# Tuning an antibody Fv against ribonuclease VapC

The target is ribonuclease VapC: MFIDACVIVSIITGEETAPAYDSAMAVSDAAFTSPLAAFEAIIVLSRPDHLACSFKEAEALVVDWLAERHIELREPSLPFEVLSHAVAVAQRHGVGKRRLSSFDCFHYAHARAAGEPMLTLDRLLRETDMETLPA

The starting Fv, with VH and VL each numbered sequentially: VH: QVQLVQSGAEVKKPGASVKVSCKAFGYTSTYYAIHWVRQAPGQGLEWVGWILIGFSAKKYAQKFQGRVTMTRDTSISTAYMELSRLRSDDTAVYYCARILLFPPFRAFDVWGQGTMVTVSS VL: DIQMTQSPSSVSASVGDRVTIACRASQDLGILLNWYQQRPGKAPQLLIYAASKLQSGVPSRFSGSGSGTDFTLTINSLQPEDFATYYCQQNRKMKSTFGGGTKLEIK

The predicted pose of the binder on its target:
Amino acid sequence: MFIDACVIVSIITGEETAPAYDSAMAVSDAAFTSPLAAFEAIIVLSRPDHLACSFKEAEALVVDWLAERHIELREPSLPFEVLSHAVAVAQRHGVGKRRLSSFDCFHYAHARAAGEPMLTLDRLLRETDMETLPA
Amino acid sequence: QVQLVQSGAEVKKPGASVKVSCKAFGYTSTYYAIHWVRQAPGQGLEWVGWILIGFSAKKYAQKFQGRVTMTRDTSISTAYMELSRLRSDDTAVYYCARILLFPPFRAFDVWGQGTMVTVSS
Amino acid sequence: DIQMTQSPSSVSASVGDRVTIACRASQDLGILLNWYQQRPGKAPQLLIYAASKLQSGVPSRFSGSGSGTDFTLTINSLQPEDFATYYCQQNRKMKSTFGGGTKLEIK
């Protein structure tokens, strides 16, 4: 199960979605995320309307949270496959006013290349062909 | 067993400052925040702000911005709240309380005993 | 900021009675609503977290329910030690707000 950046932010800052994410992770024994998803979470957590902390402080929180939750920080083994999946989802969902961000295209691509569902309540990702949790 | 022990009662004049301490005993791990909550006599609970333990990150309620400073000394497991330019309506019991950051449920599971701060002319 | 409204502000009841206290939030909290008990002259103590989960050591006569914006604390078969003030509270985005409190007095 690929852990989207919004999950990390939700749990660390106590958003209303946090219990649903936590329950979904409790039934999985193979959670992972990417350096890019962790970096996106670091950026968001650093913002004044979140933790208002340095990037270094947000990095420490995210890394320690991943370790406590036994979430693997995984590099893609097939970078050209990941690029191909990111380009394909960008073509279908990455144009127009309601479009996937560049980050979301790569989150999709990492999960797709791994053959894994995504844990996310992000509406645009759930509108793709990606299997998303919670159902 | 985690326990929070606060400094003793203080009497101050208007315009002075007060610094309240909150010492943690039995702390064993993990990231947590110390929050400060006050209660004027016969009134409800009012949130003042928080400081993360292990980091420099802190946040103050807008009402206290510019008058409150939260600090910590990790070598003695102690958090501090300093309130400046005191006025009579700052008279309250000041509590410290803990929130663990990593569980998905945020609650004040451990409270200090409270510190009475009296501001009188 | 999220506003928390408690009702009633006070209630008189007898030992053995059932009491219900309401809390309403100005924004959707999901289930992230907590209840505290404060006895006279004491610090508050966590009673219920995540709307319905009892803190360790809390008697089963206490229960919480609700989600979204409307939450309820129920005390079944009141005991003498239950006469206290009760507060609801939320911490969304690391900003805490409390309800105004409900004082439970012996009749």

All structures and binding outcomes here are computed predictions, and none has been measured.

## 1. VH F105I + VL L29Y

What happens with VH F105I + VL L29Y, which removes a ring from CDR-H3 and adds one to CDR-L1? Predicted affinity is far lower than for the starting design, which remains the baseline. VH F105 originally rests on target P19, while VL L29 only grazes target E16. The mutant cannot be placed reliably on the target, and the pairing hides which substitution is responsible.

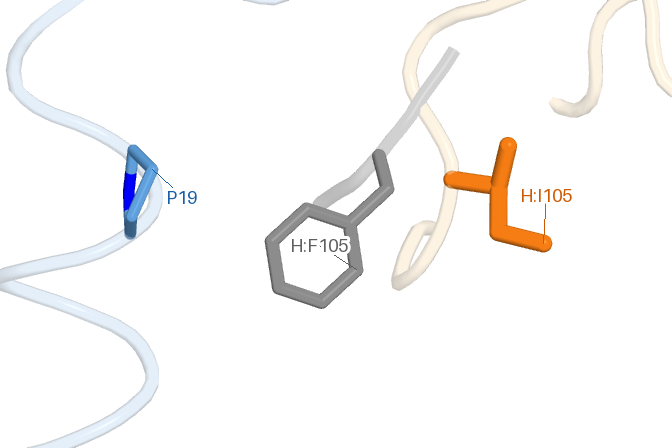
VH F105I is shown beside target P19, with the old side chain gray, the new one orange and the target blue. In every panel, a dashed line is a polar contact in that particular model; the text counts only contacts that most of the models share.

## 2. VL M94N

How does VL M94N, a shorter and more polar side chain in CDR-L3, fare? It scores far below the baseline and is dropped. Methionine makes only glancing contact with target T13 and L51, yet with asparagine the binding geometry becomes uncertain. A nonpolar neighbor may suit target L51 better, though such light contacts hardly explain so large a loss.

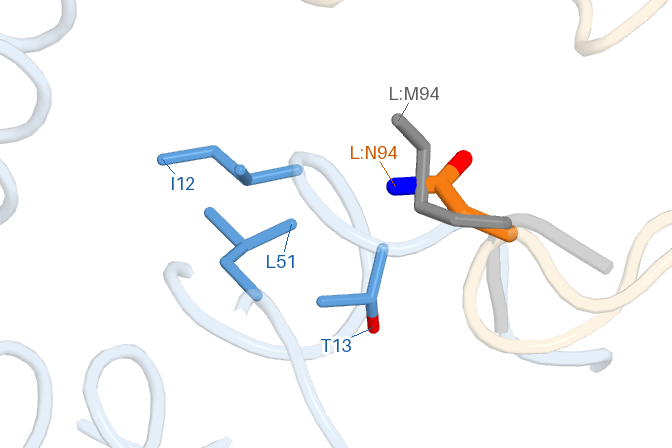
VL M94N is shown with target I12, T13 and L51.

## 3. VL G30L

What does adding a side chain to CDR-L1 with VL G30L do? The mutant comes out far behind in the prediction, so glycine stays. VL G30 just brushes target E16, and the leucine version has no dependable docked structure. Leucine may be too bulky here, or the loop may need a backbone shape that glycine adopts more easily.

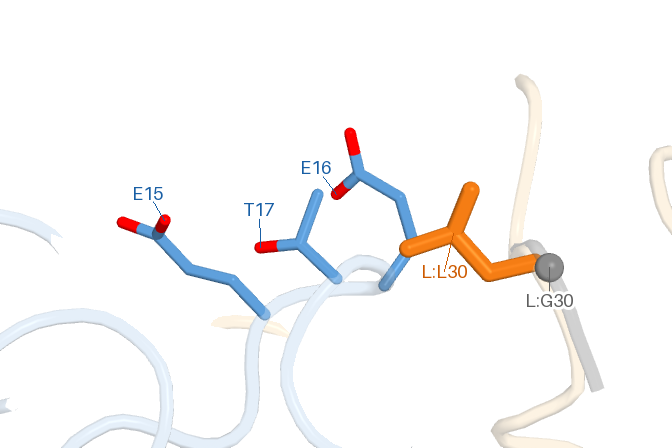
VL G30L is overlaid on the baseline's pose, near target E15, E16 and T17.

## 4. VL K93H

What follows when VL K93H puts histidine into CDR-L3? Predicted affinity is much lower, and the baseline stands. The lysine's backbone forms a hydrogen bond with that of target T13, whereas the mutant's contacts cannot be assigned with confidence. Histidine could in principle make the same bond, so its shorter reach or mostly neutral ring is a plausible cause.

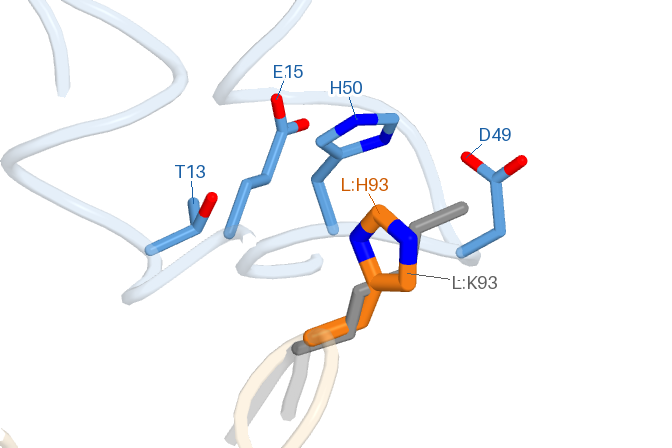
VL K93H appears among target T13, E15, D49 and H50.

## 5. VH F102A

How does the design respond to VH F102A, which cuts a CDR-H3 side chain back to a methyl group? It scores far below the baseline, and phenylalanine is retained. VH F102 lies against target L61, D64, W65 and E68, and its backbone accepts a hydrogen bond from target R69. No convincing complex emerges with alanine, probably because a methyl group cannot cover the helix face as the ring does.

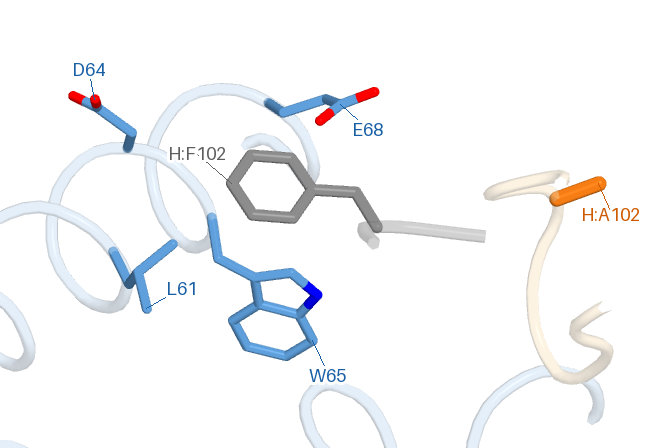
VH F102A is superimposed on the baseline's pose, with target L61, D64, W65 and E68.

## 6. VL K93R

Does exchanging one positive side chain for another, in VL K93R, matter? Yes: predicted affinity is higher, and this mutant becomes the baseline. Arginine keeps the backbone hydrogen bond to target T13, adds salt bridges to target E15 and D49, and leans on target H50. VL L32 meanwhile loses its packing against target E16.

Arginine's broad, flat guanidinium group can engage several partners at once. Together with the histidine result, this suggests that the acidic patch rewards both reach and a dependable positive charge.

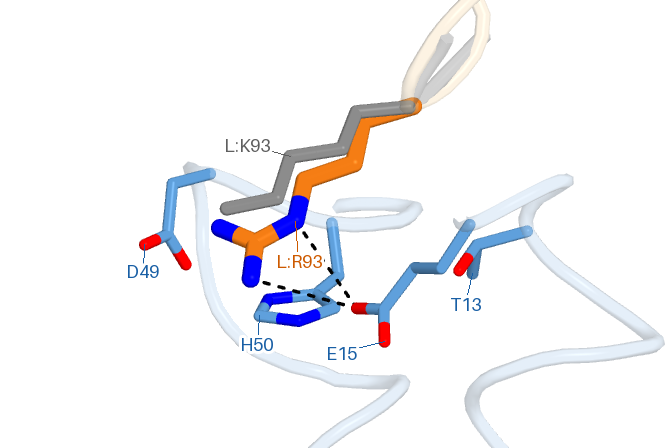
VL K93R is shown with target T13, E15, D49 and H50.

## 7. VL R92Y

What about VL R92Y, which trades the neighboring charge for an aromatic ring? It comes out ahead in the prediction and joins VL R93 in the baseline. The salt bridge to target E16 disappears, but tyrosine packs against target E15, and VL R93 now does too.

Glutamate has a nonpolar stem that a ring can cover. That packing may be worth more here than a salt bridge that has to compete with water.

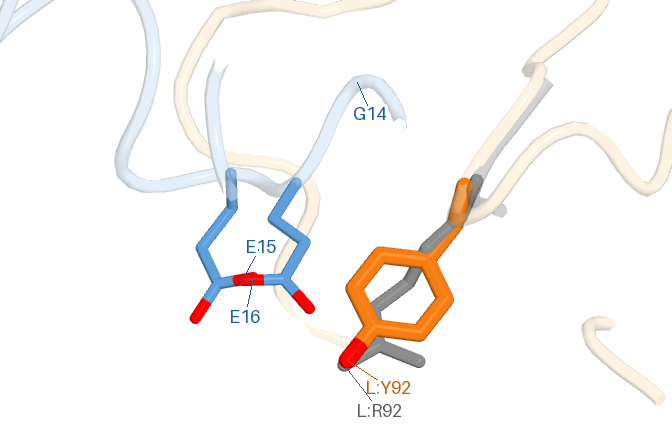
VL R92Y is drawn beside target G14, E15 and E16.

## 8. VH Y31S

What is the effect of VH Y31S, which keeps a hydroxyl in CDR-H1 but removes the ring? The mutant scores below the baseline and is set aside. Tyrosine packs against target L61 and D64 and hydrogen-bonds to the latter, while serine makes no lasting contact, presumably because it is too short.

VH F55 also loses its packing on target E57. Gains elsewhere, including a hydrogen bond from VL R93 to target H50, apparently do not compensate.

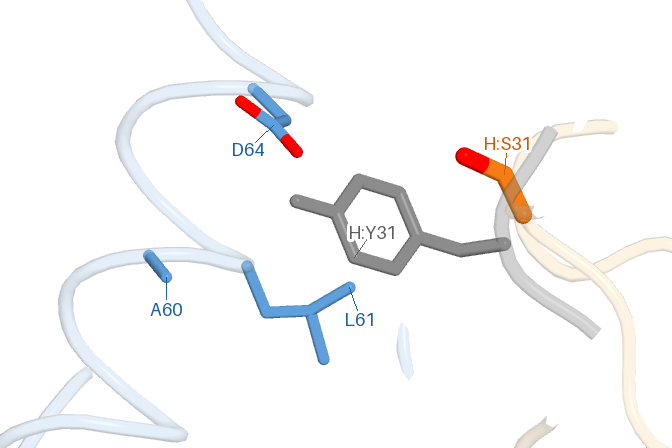
VH Y31S is shown with target A60, L61 and D64.

## 9. VH A57Y + VL R93L

Where does VH A57Y + VL R93L land, with more bulk in CDR-H2 and less charge in CDR-L3? It comes out far behind in the prediction, and neither substitution is kept. In the baseline, VH A57 touches target C53, and VL R93 forms salt bridges with target E15 and D49. The mutant has no trustworthy bound arrangement.

Leucine cannot form those bridges, and tyrosine might crowd target C53. Either or both could account for the loss.

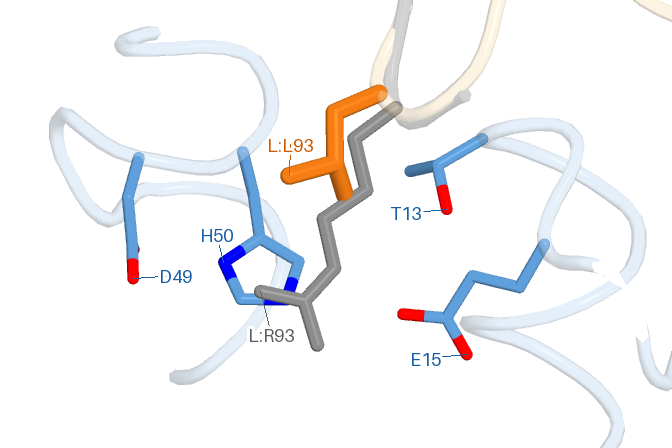
VL R93L is laid onto the baseline's pose, with target T13, E15, D49 and H50.

## 10. VH F105N

How does VH F105N, a small amide in place of a ring, compare? Predicted affinity is about the same, and the baseline keeps phenylalanine. Asparagine gives up the packing on target P19 and finds no stable partner. Other contacts go too, including the hydrogen bond from VH F102 to target R69.

In exchange, VH R106 gains a salt bridge to target D22 and VL L32 meets target G14. These shifts may balance out, so the ring at VH 105 appears dispensable in this setting.

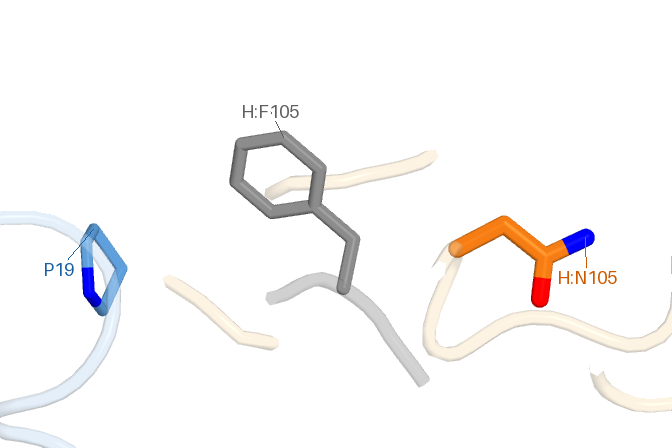
VH F105N appears next to target P19.

## 11. VH K59Q

What does removing a CDR-H2 charge with VH K59Q change? The mutant scores about level with the baseline and is not adopted. Glutamine hydrogen-bonds to the backbone of target P48 and H50, just as lysine does. Backbone carbonyls accept neutral and charged donors alike, so the ability to donate seems to matter more here than charge.

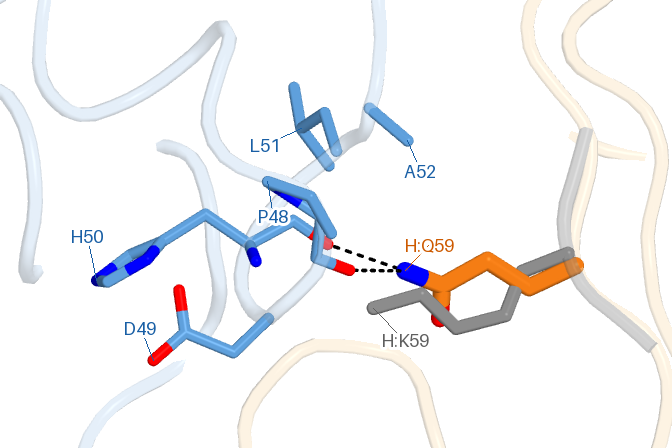
VH K59Q is shown along target P48, D49, H50, L51 and A52.

## 12. VH A57S + VH P104A

What comes of VH A57S + VH P104A, adding a hydroxyl to CDR-H2 and removing a proline from CDR-H3? Predicted affinity is higher, and both substitutions enter the baseline. The direct partners stay the same: target C53 for VH 57 and target D22 for VH 104. VH F102 regains packing against target L61, a contact that comes and goes between designs.

Losing proline might let the loop settle differently, but the contacts offer little explanation, and neither substitution can be credited alone.

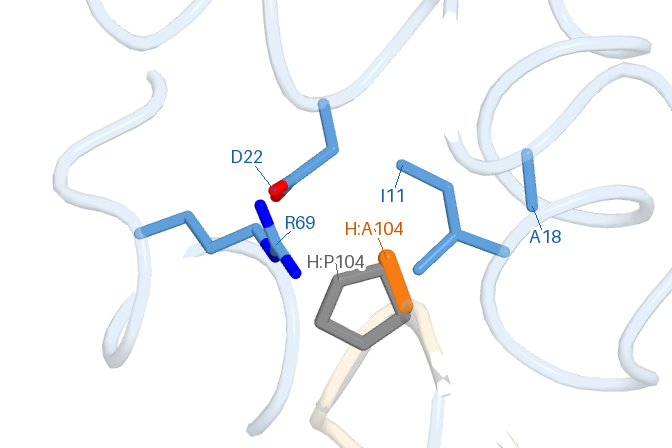
VH P104A is drawn with target I11, A18, D22 and R69.

## 13. VL L29H

How does histidine do in CDR-L1, as VL L29H? The prediction is roughly a tie, so leucine stays. Both side chains only skim target E16. Nearby, VL L32 gains packing on target E15 and E16, and VL R93 adds a backbone hydrogen bond to target G14. However, target H50 loses its contacts with VH K59 and VL R93, which may cancel the benefit.

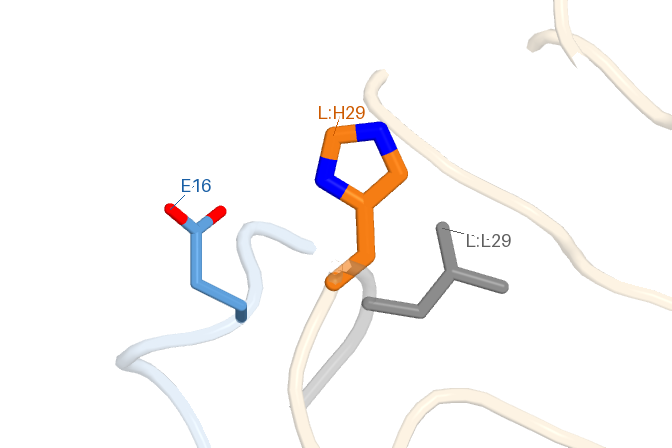
VL L29H is shown near target E16.

## 14. VH A104K

What happens when VH A104K brings a long, positive side chain into CDR-H3? It scores below the baseline and is discarded. Like alanine, lysine packs against target D22, but it forms no salt bridge despite the opposite charges. The unchanged contacts leave the loss unexplained, although confining a flexible, charged group without pairing it could be costly.

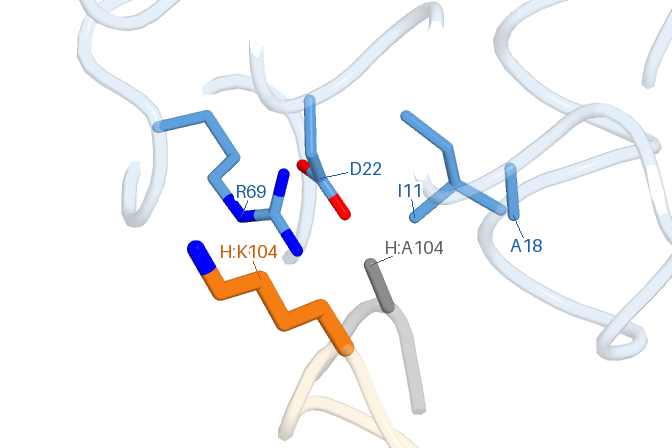
VH A104K appears with target I11, A18, D22 and R69.

## 15. VH F102Y

What difference does the added hydroxyl of VH F102Y make? Predicted affinity is far lower, so phenylalanine remains. Tyrosine still meets target W65 and E68, but loses the packing on target L61 and D64 and the backbone hydrogen bond to target R69. VH A104 does pick up a contact with target A18.

The hydroxyl may push the ring out of position. Since alanine also fares badly, this site appears selective for both size and shape.

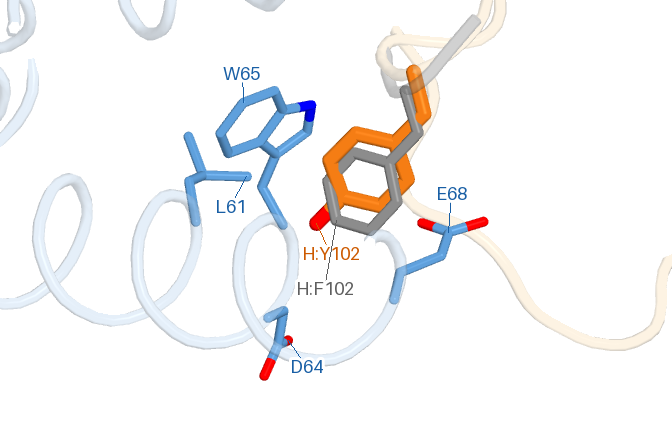
VH F102Y is shown with target L61, D64, W65 and E68.

## 16. VH I99L + VH R106K

How does the conservative CDR-H3 pair VH I99L + VH R106K perform? It scores above the baseline, and both substitutions are kept. Neither isoleucine nor leucine at VH 99 holds a contact with the target. Lysine at VH 106 preserves arginine's hydrogen bonds to the backbone of target I11 and I12, and adds packing along target I12, T13 and G14. VH A104 also gains contact with target A18.

The slimmer lysine may fit more closely where this target helix ends and leaves carbonyls free. An indirect contribution from VH L99 cannot be excluded.

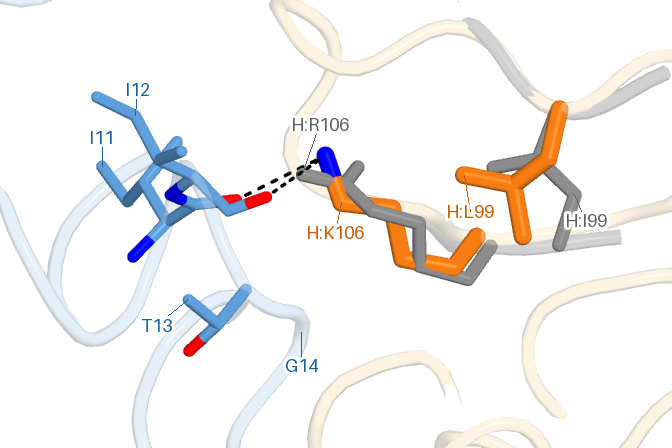
VH I99L + VH R106K is drawn with target I11, I12, T13 and G14.

## What VapC wants from a binder

The best design carries VH A57S + VH I99L + VH P104A + VH R106K + VL R92Y + VL K93R. Its predicted affinity is far higher than that of the starting Fv, and its interface is modelled with confidence.

Its sequence is: VH: QVQLVQSGAEVKKPGASVKVSCKAFGYTSTYYAIHWVRQAPGQGLEWVGWILIGFSSKKYAQKFQGRVTMTRDTSISTAYMELSRLRSDDTAVYYCARLLLFPAFKAFDVWGQGTMVTVSS VL: DIQMTQSPSSVSASVGDRVTIACRASQDLGILLNWYQQRPGKAPQLLIYAASKLQSGVPSRFSGSGSGTDFTLTINSLQPEDFATYYCQQNYRMKSTFGGGTKLEIK

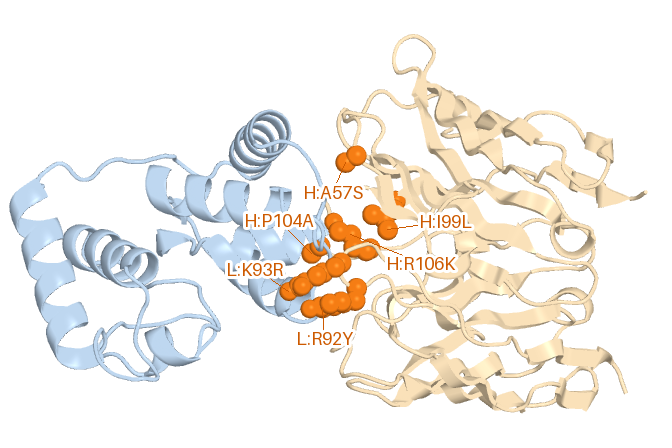
The whole final complex is shown with the target pale blue, the binder pale orange and side chains that differ from the start as orange spheres.

On the target helix bearing L61, D64 and W65, the predictions favor aromatic cover: phenylalanine at VH 102 and tyrosine at VH 31, with VH F55 and VH L101 packing alongside. At the acidic target loop around E15, they favor arginine at VL 93 beside tyrosine at VL 92. In the final model, that arginine keeps its salt bridge to target E15, though not the one to target D49.

Exposed target backbone is served by long hydrogen-bond donors: lysine at VH 106, and lysine or glutamine at VH 59. Target L51 is surrounded by the nonpolar VH W50, VH L52 and VL M94, and its backbone is hydrogen-bonded by VH S57. The favored design has small residues at VH 57 and VH 104, although those substitutions, like the ones at VH 99 and VH 106, are supported only as a pair.

The predictions argue against alanine or tyrosine at VH 102, serine at VH 31, lysine at VH 104, leucine at VL 30, histidine at VL 93 and asparagine at VL 94. Although this surface is acidic, they favor positive charge only where it fits and finds a partner, and close packing elsewhere.